# Mutating a nanobody against an Rdx family protein

The target is an Rdx family protein: MKIEIEYCVPCGYLPRATEAQTRLLEEFGNRLEAVALKTGRKGVFTFRADGEVIYEKPDVFDIEKIVAEVRSRLPEEPGVQPEGRDLLMGKKH

The starting nanobody, numbered sequentially along its chain, is: QVQLQESGGGLVQAGGSLRLSCAASGSISSLYEMTWYRQAPGKQREWVATMFSDGMKEYASSVEGRFTLSRDNAKNTVYLQMNSLKPEDTAVYYCNLYSGGTDYWGQGTQVTVSS

Predicted structure:
């Protein structure tokens, strides 16, 4: 999954965009392929997951709602176990 | 530190007018936005209008033509003139300031429009 954060450069949204990028990478790590920042025109603040809009200004911004939406869109990975010990023991290669 | 104070709410009959004020104190980035949201009982907070730092204004379609933003830069205050009020405009109105990567919120001011 690739996340794109399009932000208004002249509006001064870079600090919010970088904070959101950090939050998403800290939460999901390598489950995300990338969290990209994209420069945008005036009035834009938009998050896309694989091209689908998951947040758009002027909706109330809430990073934890965005995190939840990203989590709901991540597929369950093969071999992932609720008890991670079995995952480690299952790797014989 | 930034503090916001909303004022100007009250009870008004349908078709009436109110003017809300949002005054900001403290240090504000030169790149800022002041936004009005509103929340009716049992509903989510919804966008009403935004004043950008360059003076550009945007309005939700439900209020366009009835509500007007203005500002007094000397007082760091944004005004929301609300005309032709409807019972559907009844809500707590919140001022938000985005400045330097941070949102600041006021405590809200109640607007009640009676039929």
């Amino acid at each position: 999954m690739k996340i794109e954060i399009e932000y208004c450069v002249p509006c001064g949204y870079l600090p919010r965009a970088t904070e959101a990028q950090t939050r998403l990478l800290e939460e999901f790590g390598n489950r995300l392929e990338a969290v990209a920042l994209k420069t945008g025109r005036k009035g834009v603040f938009t998050f896309r997951a694989d091209g689908e809009v998951i947040y758009e200004k002027p909706d109330v911004f809430d990073i934890e709602k965005i995190v939840a939406e990203v989590r709901s869109r991540l597929p369950e990975e093969p071999g992932v176990q609720p008890e991670g010990r079995d995952l480690l023991m299952g790797k014989k290669h | 530190q930034v503090q916001l104070q909303e004022s100007g709410g009250g009870l008004v009959q349908a078709g009436g007018s109110l003017r809300l004020s949002c005054a900001a104190s403290g240090s504000i980035s030169s790149l800022y936005e002041m936004t009005w949201y509103r929340q009716a009982p049992g509903k989510q907070r919804e966008w009403v209008a935004t004043m950008f730092s360059d003076g550009m204004k945007e309005y939700a379609s439900s209020v366009e033509g009835r509500f007007t933003l203005s500002r007094d830069n000397a007082k760091n205050t944004v005004y929301l003139q609300m005309n032709s009020l409807k019972p559907e405009d009844t809500a707590v109105y919140y001022c938000n300031l985005y400045s330097g990567g941070t949102d600041y919120w006021g405590q809200g001011t109640q607007v009640t429009v009676s039929s």

All structures and binding effects described here are computed predictions, not measurements.

## CDR2 and the target's Lys42

The first mutant carries Met56→Gly in CDR2, and predicted affinity increases. The methionine rests against the target's Lys42, whereas glycine hardly reaches it and the binder's Phe52 makes contact instead. Removing the side chain may let the loop settle differently around the lysine. This mutant becomes the working design.

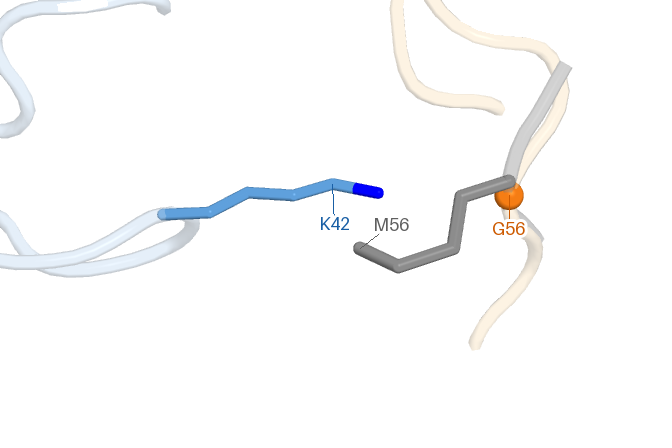
Met56→Gly beside the target's Lys42, with the old side chain gray, the new one orange and target residues blue. Each close-up shows one of several predicted models, with close polar atoms joined by dashes; the text follows the consensus of the predictions, so the two can differ.

## CDR1, CDR3 and the surface around Tyr13

Tyr98→Phe in CDR3 brings a large predicted loss. Both rings lie against the target's Tyr13 and Arg16, but only tyrosine has the hydroxyl that hydrogen-bonds to the backbone of target Gly12. The binder's Phe52 also leaves Lys42. The missing hydrogen bond is the likeliest cause, and Tyr98 stays.

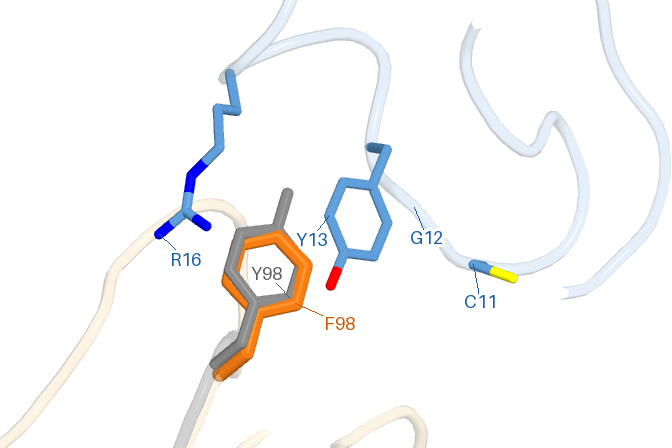
Tyr98→Phe with target residues Cys11, Gly12, Tyr13 and Arg16.

With Glu33→Phe in CDR1 and Thr102→Gln in CDR3, the predicted effect is strongly negative. No reliable binding arrangement emerges, so the pair is dropped. In the working design, Glu33 touches and hydrogen-bonds to target Tyr13 and forms a salt bridge with target Lys57, while Thr102 only grazes Arg16. Phenylalanine can supply neither polar interaction, which makes it the stronger suspect, although the mutations are not separated.

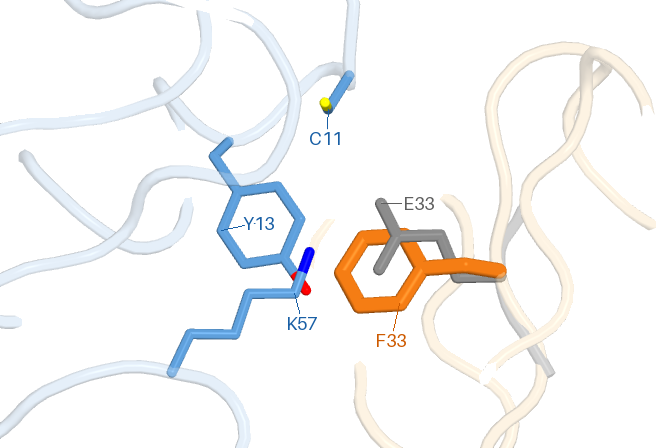
Glu33→Phe, laid onto the earlier design's pose, with target Cys11, Tyr13 and Lys57.

Combining Tyr98→Glu with Gly101→Gln in CDR3 also makes the mutant far inferior by the score, with its placement on the target uncertain. Glutamate removes the ring that meets Tyr13 and Arg16. Glutamine adds bulk where glycine only skims the target's Pro15, Arg16 and Glu19. Either could disrupt the fit, and neither is kept.

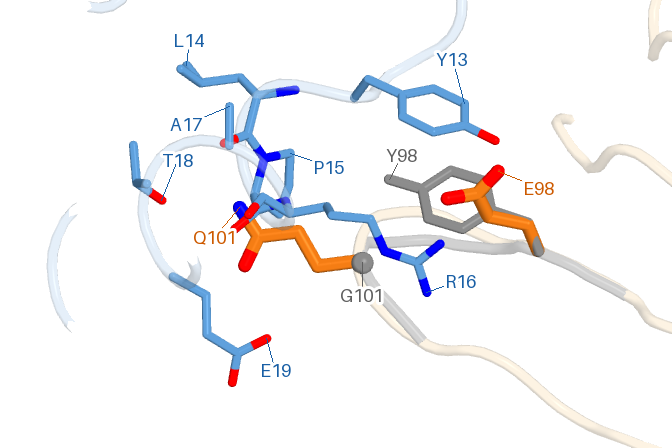
Tyr98→Glu and Gly101→Gln, laid onto the earlier design's pose, beside the target segment from Tyr13 to Glu19.

## The target's Pro10–Gly12 loop and its neighbors

The modelled interface improves with Leu31→Ile in CDR1 and Ser53→Tyr in CDR2. Leu31 only brushes the target's Pro10 and Cys11 in the working design, whereas isoleucine sits against Cys11. Ser53 has no lasting contact, but tyrosine reaches Pro10, Cys11 and Lys42. A broad ring suits the nonpolar faces of proline and cysteine and the hydrocarbon stem of lysine. The binder's Tyr98 also closes against Gly12. Both mutations enter the working design, though this mutant cannot divide the credit between them.

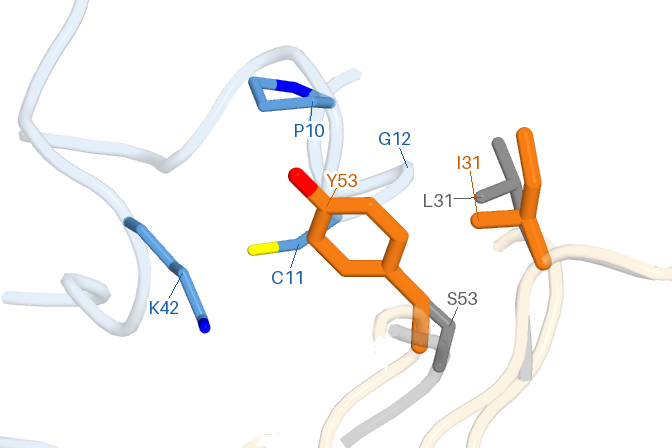
Leu31→Ile and Ser53→Tyr with target Pro10, Cys11, Gly12 and Lys42.

Predicted affinity decreases with Tyr98→Gln. Glutamine still touches target Tyr13 but gives up the contacts with Gly12 and Arg16, including the backbone hydrogen bond, and the binder's Phe52 loses Lys42. A polar group alone apparently cannot replace a hydroxyl held at the end of a rigid ring. The tyrosine is retained.

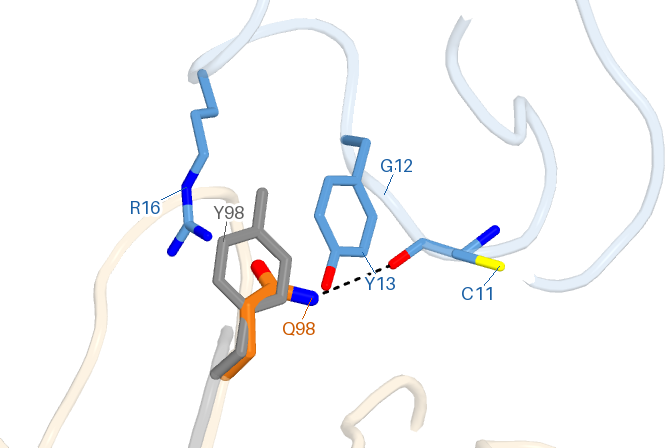
Tyr98→Gln with target Cys11, Gly12, Tyr13 and Arg16.

Gly100→Tyr in CDR3 leaves predicted affinity essentially unchanged. The new ring lies against the target's Gly12 and Pro15, which glycine scarcely meets. Meanwhile the binder's Tyr98 loses its close packing with Gly12, and Phe52 loses Lys42. The gains and losses may cancel, and the working design keeps its glycine.

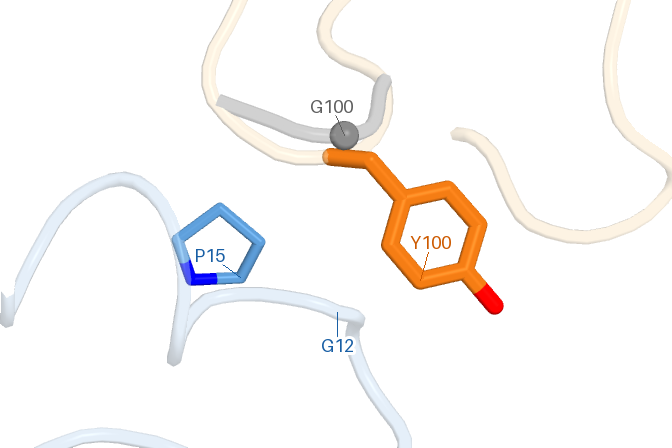
Gly100→Tyr with target Gly12 and Pro15.

Two CDR2 mutations, Phe52→Leu and Lys57→Ile, together give a predicted gain. Phe52 lies against the target's Lys42 and Gly43, whereas leucine only brushes these residues and target Lys57. The binder's own position 57 has no persistent contact as either lysine or isoleucine, and Tyr98 eases away from Gly12 while keeping its hydrogen bond. These contacts do not explain the gain. Both mutations join the working design.

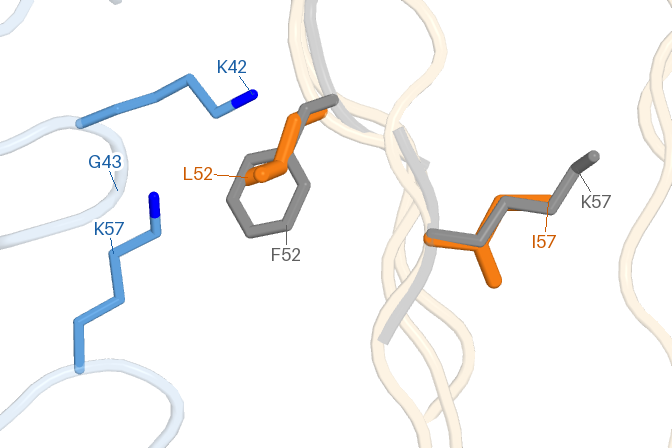
Phe52→Leu and Lys57→Ile with the target's Lys42, Gly43 and Lys57.

Tyr98→Ile causes the modelled interface to deteriorate sharply. Isoleucine preserves contact with target Tyr13, but it neither reaches Arg16 nor hydrogen-bonds to Gly12. Hydrophobic bulk alone seems insufficient here, and the mutation is discarded.

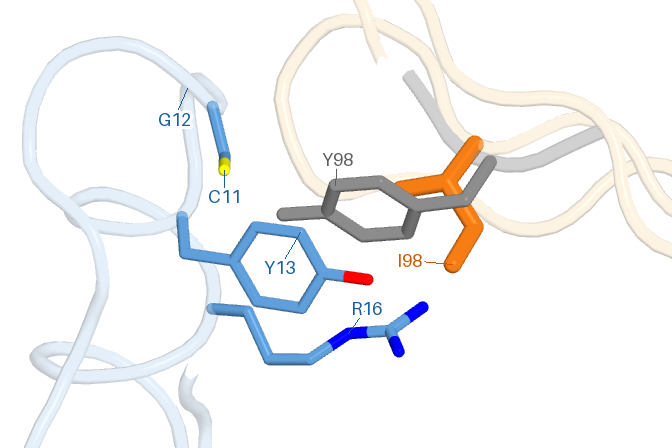
Tyr98→Ile with target Cys11, Gly12, Tyr13 and Arg16.

Pairing Tyr98→Phe with Ser99→Glu produces a large predicted loss. Phenylalanine again keeps the ring contacts with the target's Tyr13 and Arg16 and forfeits the Gly12 hydrogen bond. Position 99 in CDR3 makes no consistent contact before or after. The earlier single mutant suggests that losing the hydroxyl is enough to account for the result. The working design is unchanged.

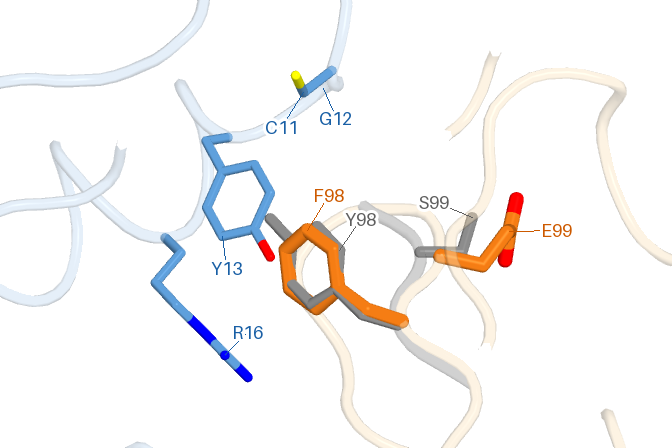
Tyr98→Phe and Ser99→Glu with target Cys11, Gly12, Tyr13 and Arg16.

## Around the target's Lys42 and Arg16

For Asp54→Gln in CDR2 with Asp103→Tyr in CDR3, the predicted effect is strongly negative, and the complex cannot be modelled with confidence. In the working design, Asp54 lies against target Lys42 and forms a salt bridge with it, while Asp103 forms another with target Arg16. Both replacements are neutral, so neither can maintain its charge pair. The aspartates stay.

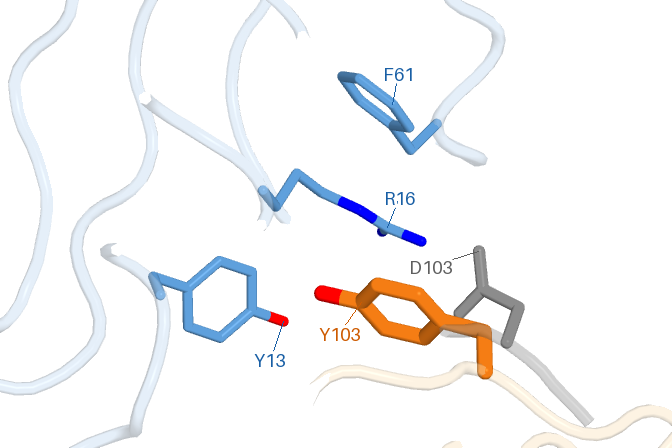
Asp103→Tyr, laid onto the earlier design's pose, with target Tyr13, Arg16 and Phe61.

Asp54→Gln alone lowers predicted affinity greatly. Glutamine has no stable contact with the target, so both the packing and the salt bridge at Lys42 disappear. A hydrogen bond from the binder's Gly101 backbone to target Arg16 is lost as well. This single mutant shows that Asp54 matters in the model, probably through its charge, and the aspartate is kept.

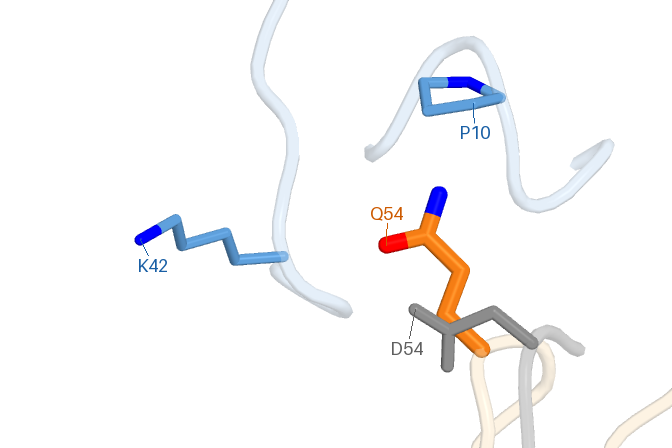
Asp54→Gln with target Pro10 and Lys42.

The mutant bearing Leu52→Glu and Asp103→Arg is far inferior by the score and has no dependable docked position. Leu52 lightly contacts the target's Lys42, Gly43 and Lys57, so glutamate might seem well suited to it. Arginine at 103, however, replaces the salt bridge to Arg16 with a potential repulsion. That could mask any benefit at 52, or both mutations could be harmful. Neither is adopted.

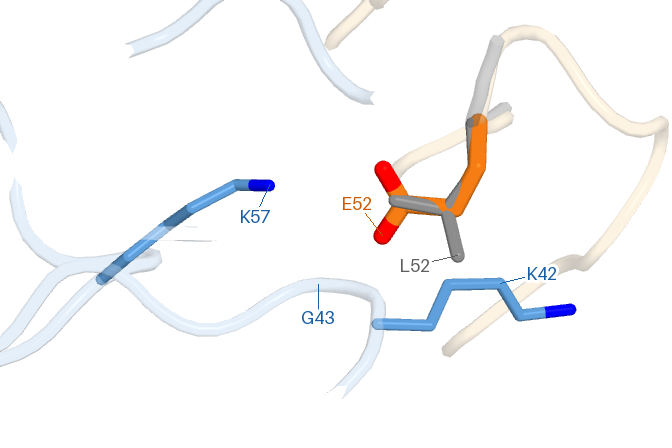
Leu52→Glu, laid onto the earlier design's pose, with target Lys42, Gly43 and Lys57.

A large predicted loss also follows Asp54→Ser with Asp103→Glu. Glutamate preserves the salt bridge to target Arg16, but serine loses hold of Lys42. Elsewhere, the binder's Glu33 stops packing against Tyr13, and Gly101 loses its hydrogen bond to Arg16. The result fits a need for Asp54, although the longer side chain at 103 may contribute. The pair is set aside.

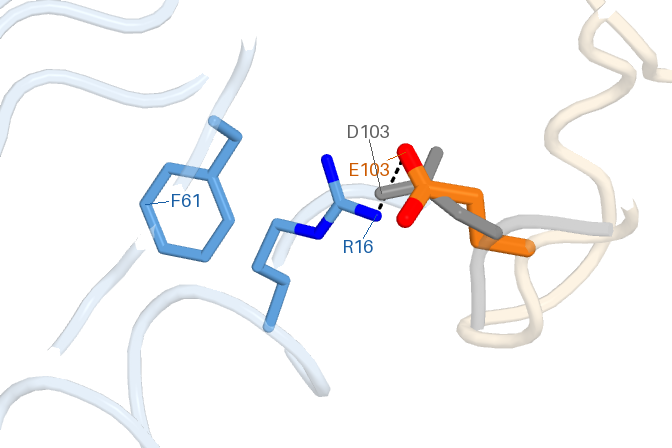
Asp103→Glu with target Arg16 and Phe61.

## The binder loops facing Cys11

With Ile31→Ser and Leu52→Phe, predicted affinity decreases. Ile31 now makes only glancing contact with the target's Pro10, Cys11 and Gly12, and serine similarly skims Pro10 and Cys11. Phenylalanine regains the closer contact with Lys42 and Gly43 that leucine lacks. The contacts offer no clear reason for the loss, and more packing does not guarantee a better prediction. Ile31 and Leu52 remain.

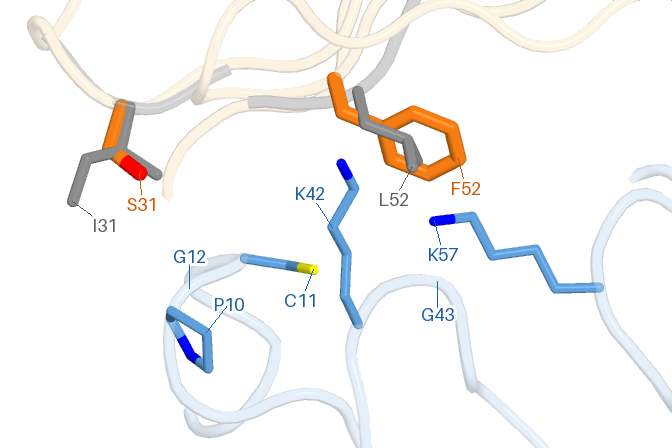
Ile31→Ser and Leu52→Phe with target Pro10, Cys11, Gly12, Lys42, Gly43 and Lys57.

The modelled interface deteriorates severely with Tyr98→Pro, which is not kept. Proline touches target Tyr13 but loses Arg16 and the Gly12 hydrogen bond. Other contacts shift, perhaps because proline constrains the backbone. The binder's Tyr32 meets Cys11, Leu52 meets Lys42, and the backbone hydrogen bond to Arg16 passes from Gly101 to Gly100. Framework Arg45 loses target Val60. The new contacts evidently fail to compensate.

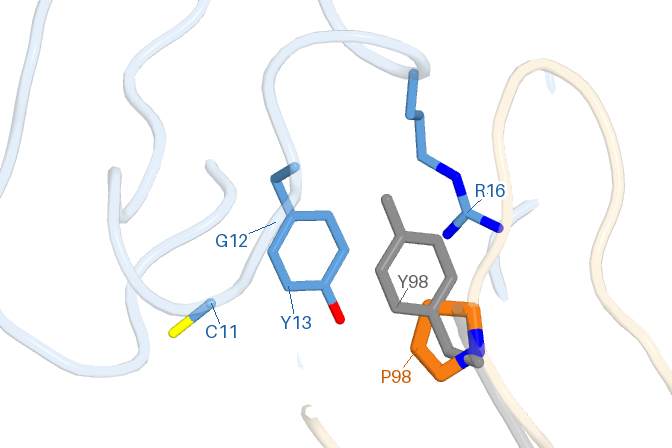
Tyr98→Pro with target Cys11, Gly12, Tyr13 and Arg16.

Reverting with Tyr53→Ser has a negative predicted effect. The tyrosine covers the target's Pro10, Cys11 and Lys42, whereas serine only just reaches the first two. This single mutant shows that Tyr53 contributes in its own right, most likely by spanning the two target loops, and the tyrosine stays.

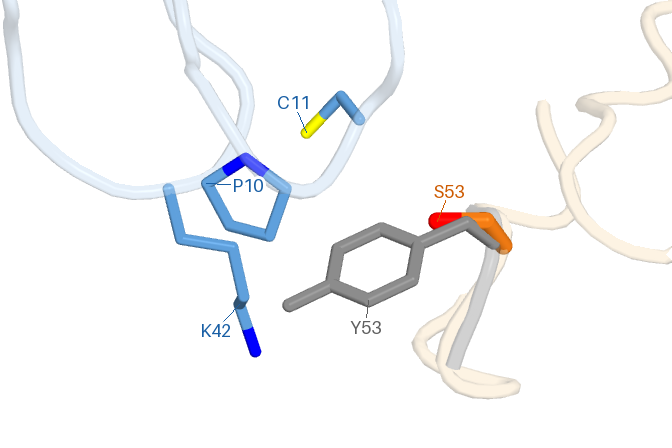
Tyr53→Ser with target Pro10, Cys11 and Lys42.

## The resulting complex

The best design carries Leu31→Ile, Phe52→Leu, Ser53→Tyr, Met56→Gly and Lys57→Ile. It is far superior to the start by the score, and its interface is predicted with confidence.

Its sequence is: QVQLQESGGGLVQAGGSLRLSCAASGSISSIYEMTWYRQAPGKQREWVATMLYDGGIEYASSVEGRFTLSRDNAKNTVYLQMNSLKPEDTAVYYCNLYSGGTDYWGQGTQVTVSS

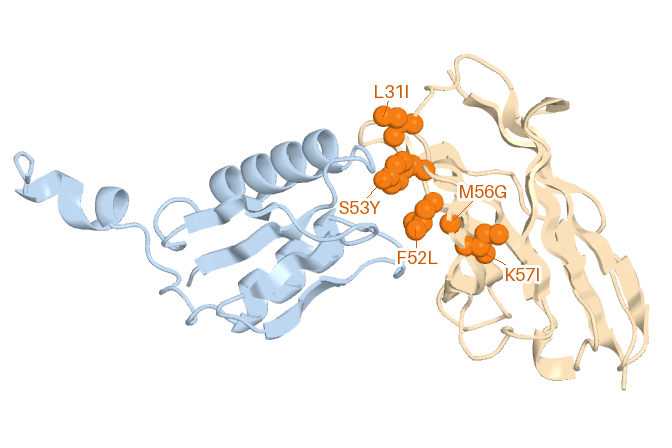
The whole final complex, with the target pale blue, the binder pale orange and side chains that differ from the start as orange spheres.

## What the target wants from a binder

The predictions favor tyrosine at binder position 98, with its ring against the target's Tyr13 and Arg16 and its hydroxyl bonded to the Gly12 backbone. Every replacement tried there does worse, even phenylalanine.

They also favor acidic side chains facing the target's basic ones: Asp54 at Lys42, Asp103 at Arg16, and Glu33 at Lys57, where it also engages Tyr13. The evidence is most direct for Asp54, since the others change only in double mutants.

At position 53, a tyrosine covering Pro10, Cys11 and Lys42 is preferred to serine, and at 56 glycine is preferred to methionine. Ile31, Leu52 and Ile57 belong to favorable pairs, but their individual contributions are unresolved.

Framework residues complete the modelled interface, although no mutant tests them. Tyr37 hydrogen-bonds to the backbone of target Pro58, Trp47 rests against that proline, and Tyr37, Arg45 and Trp105 contact Val60. In CDR3, the Gly101 backbone hydrogen-bonds to Arg16.

The predictions argue against removing the Tyr98 hydroxyl, neutralizing or reversing the interface acids, and assuming that added bulk helps simply because it touches the target.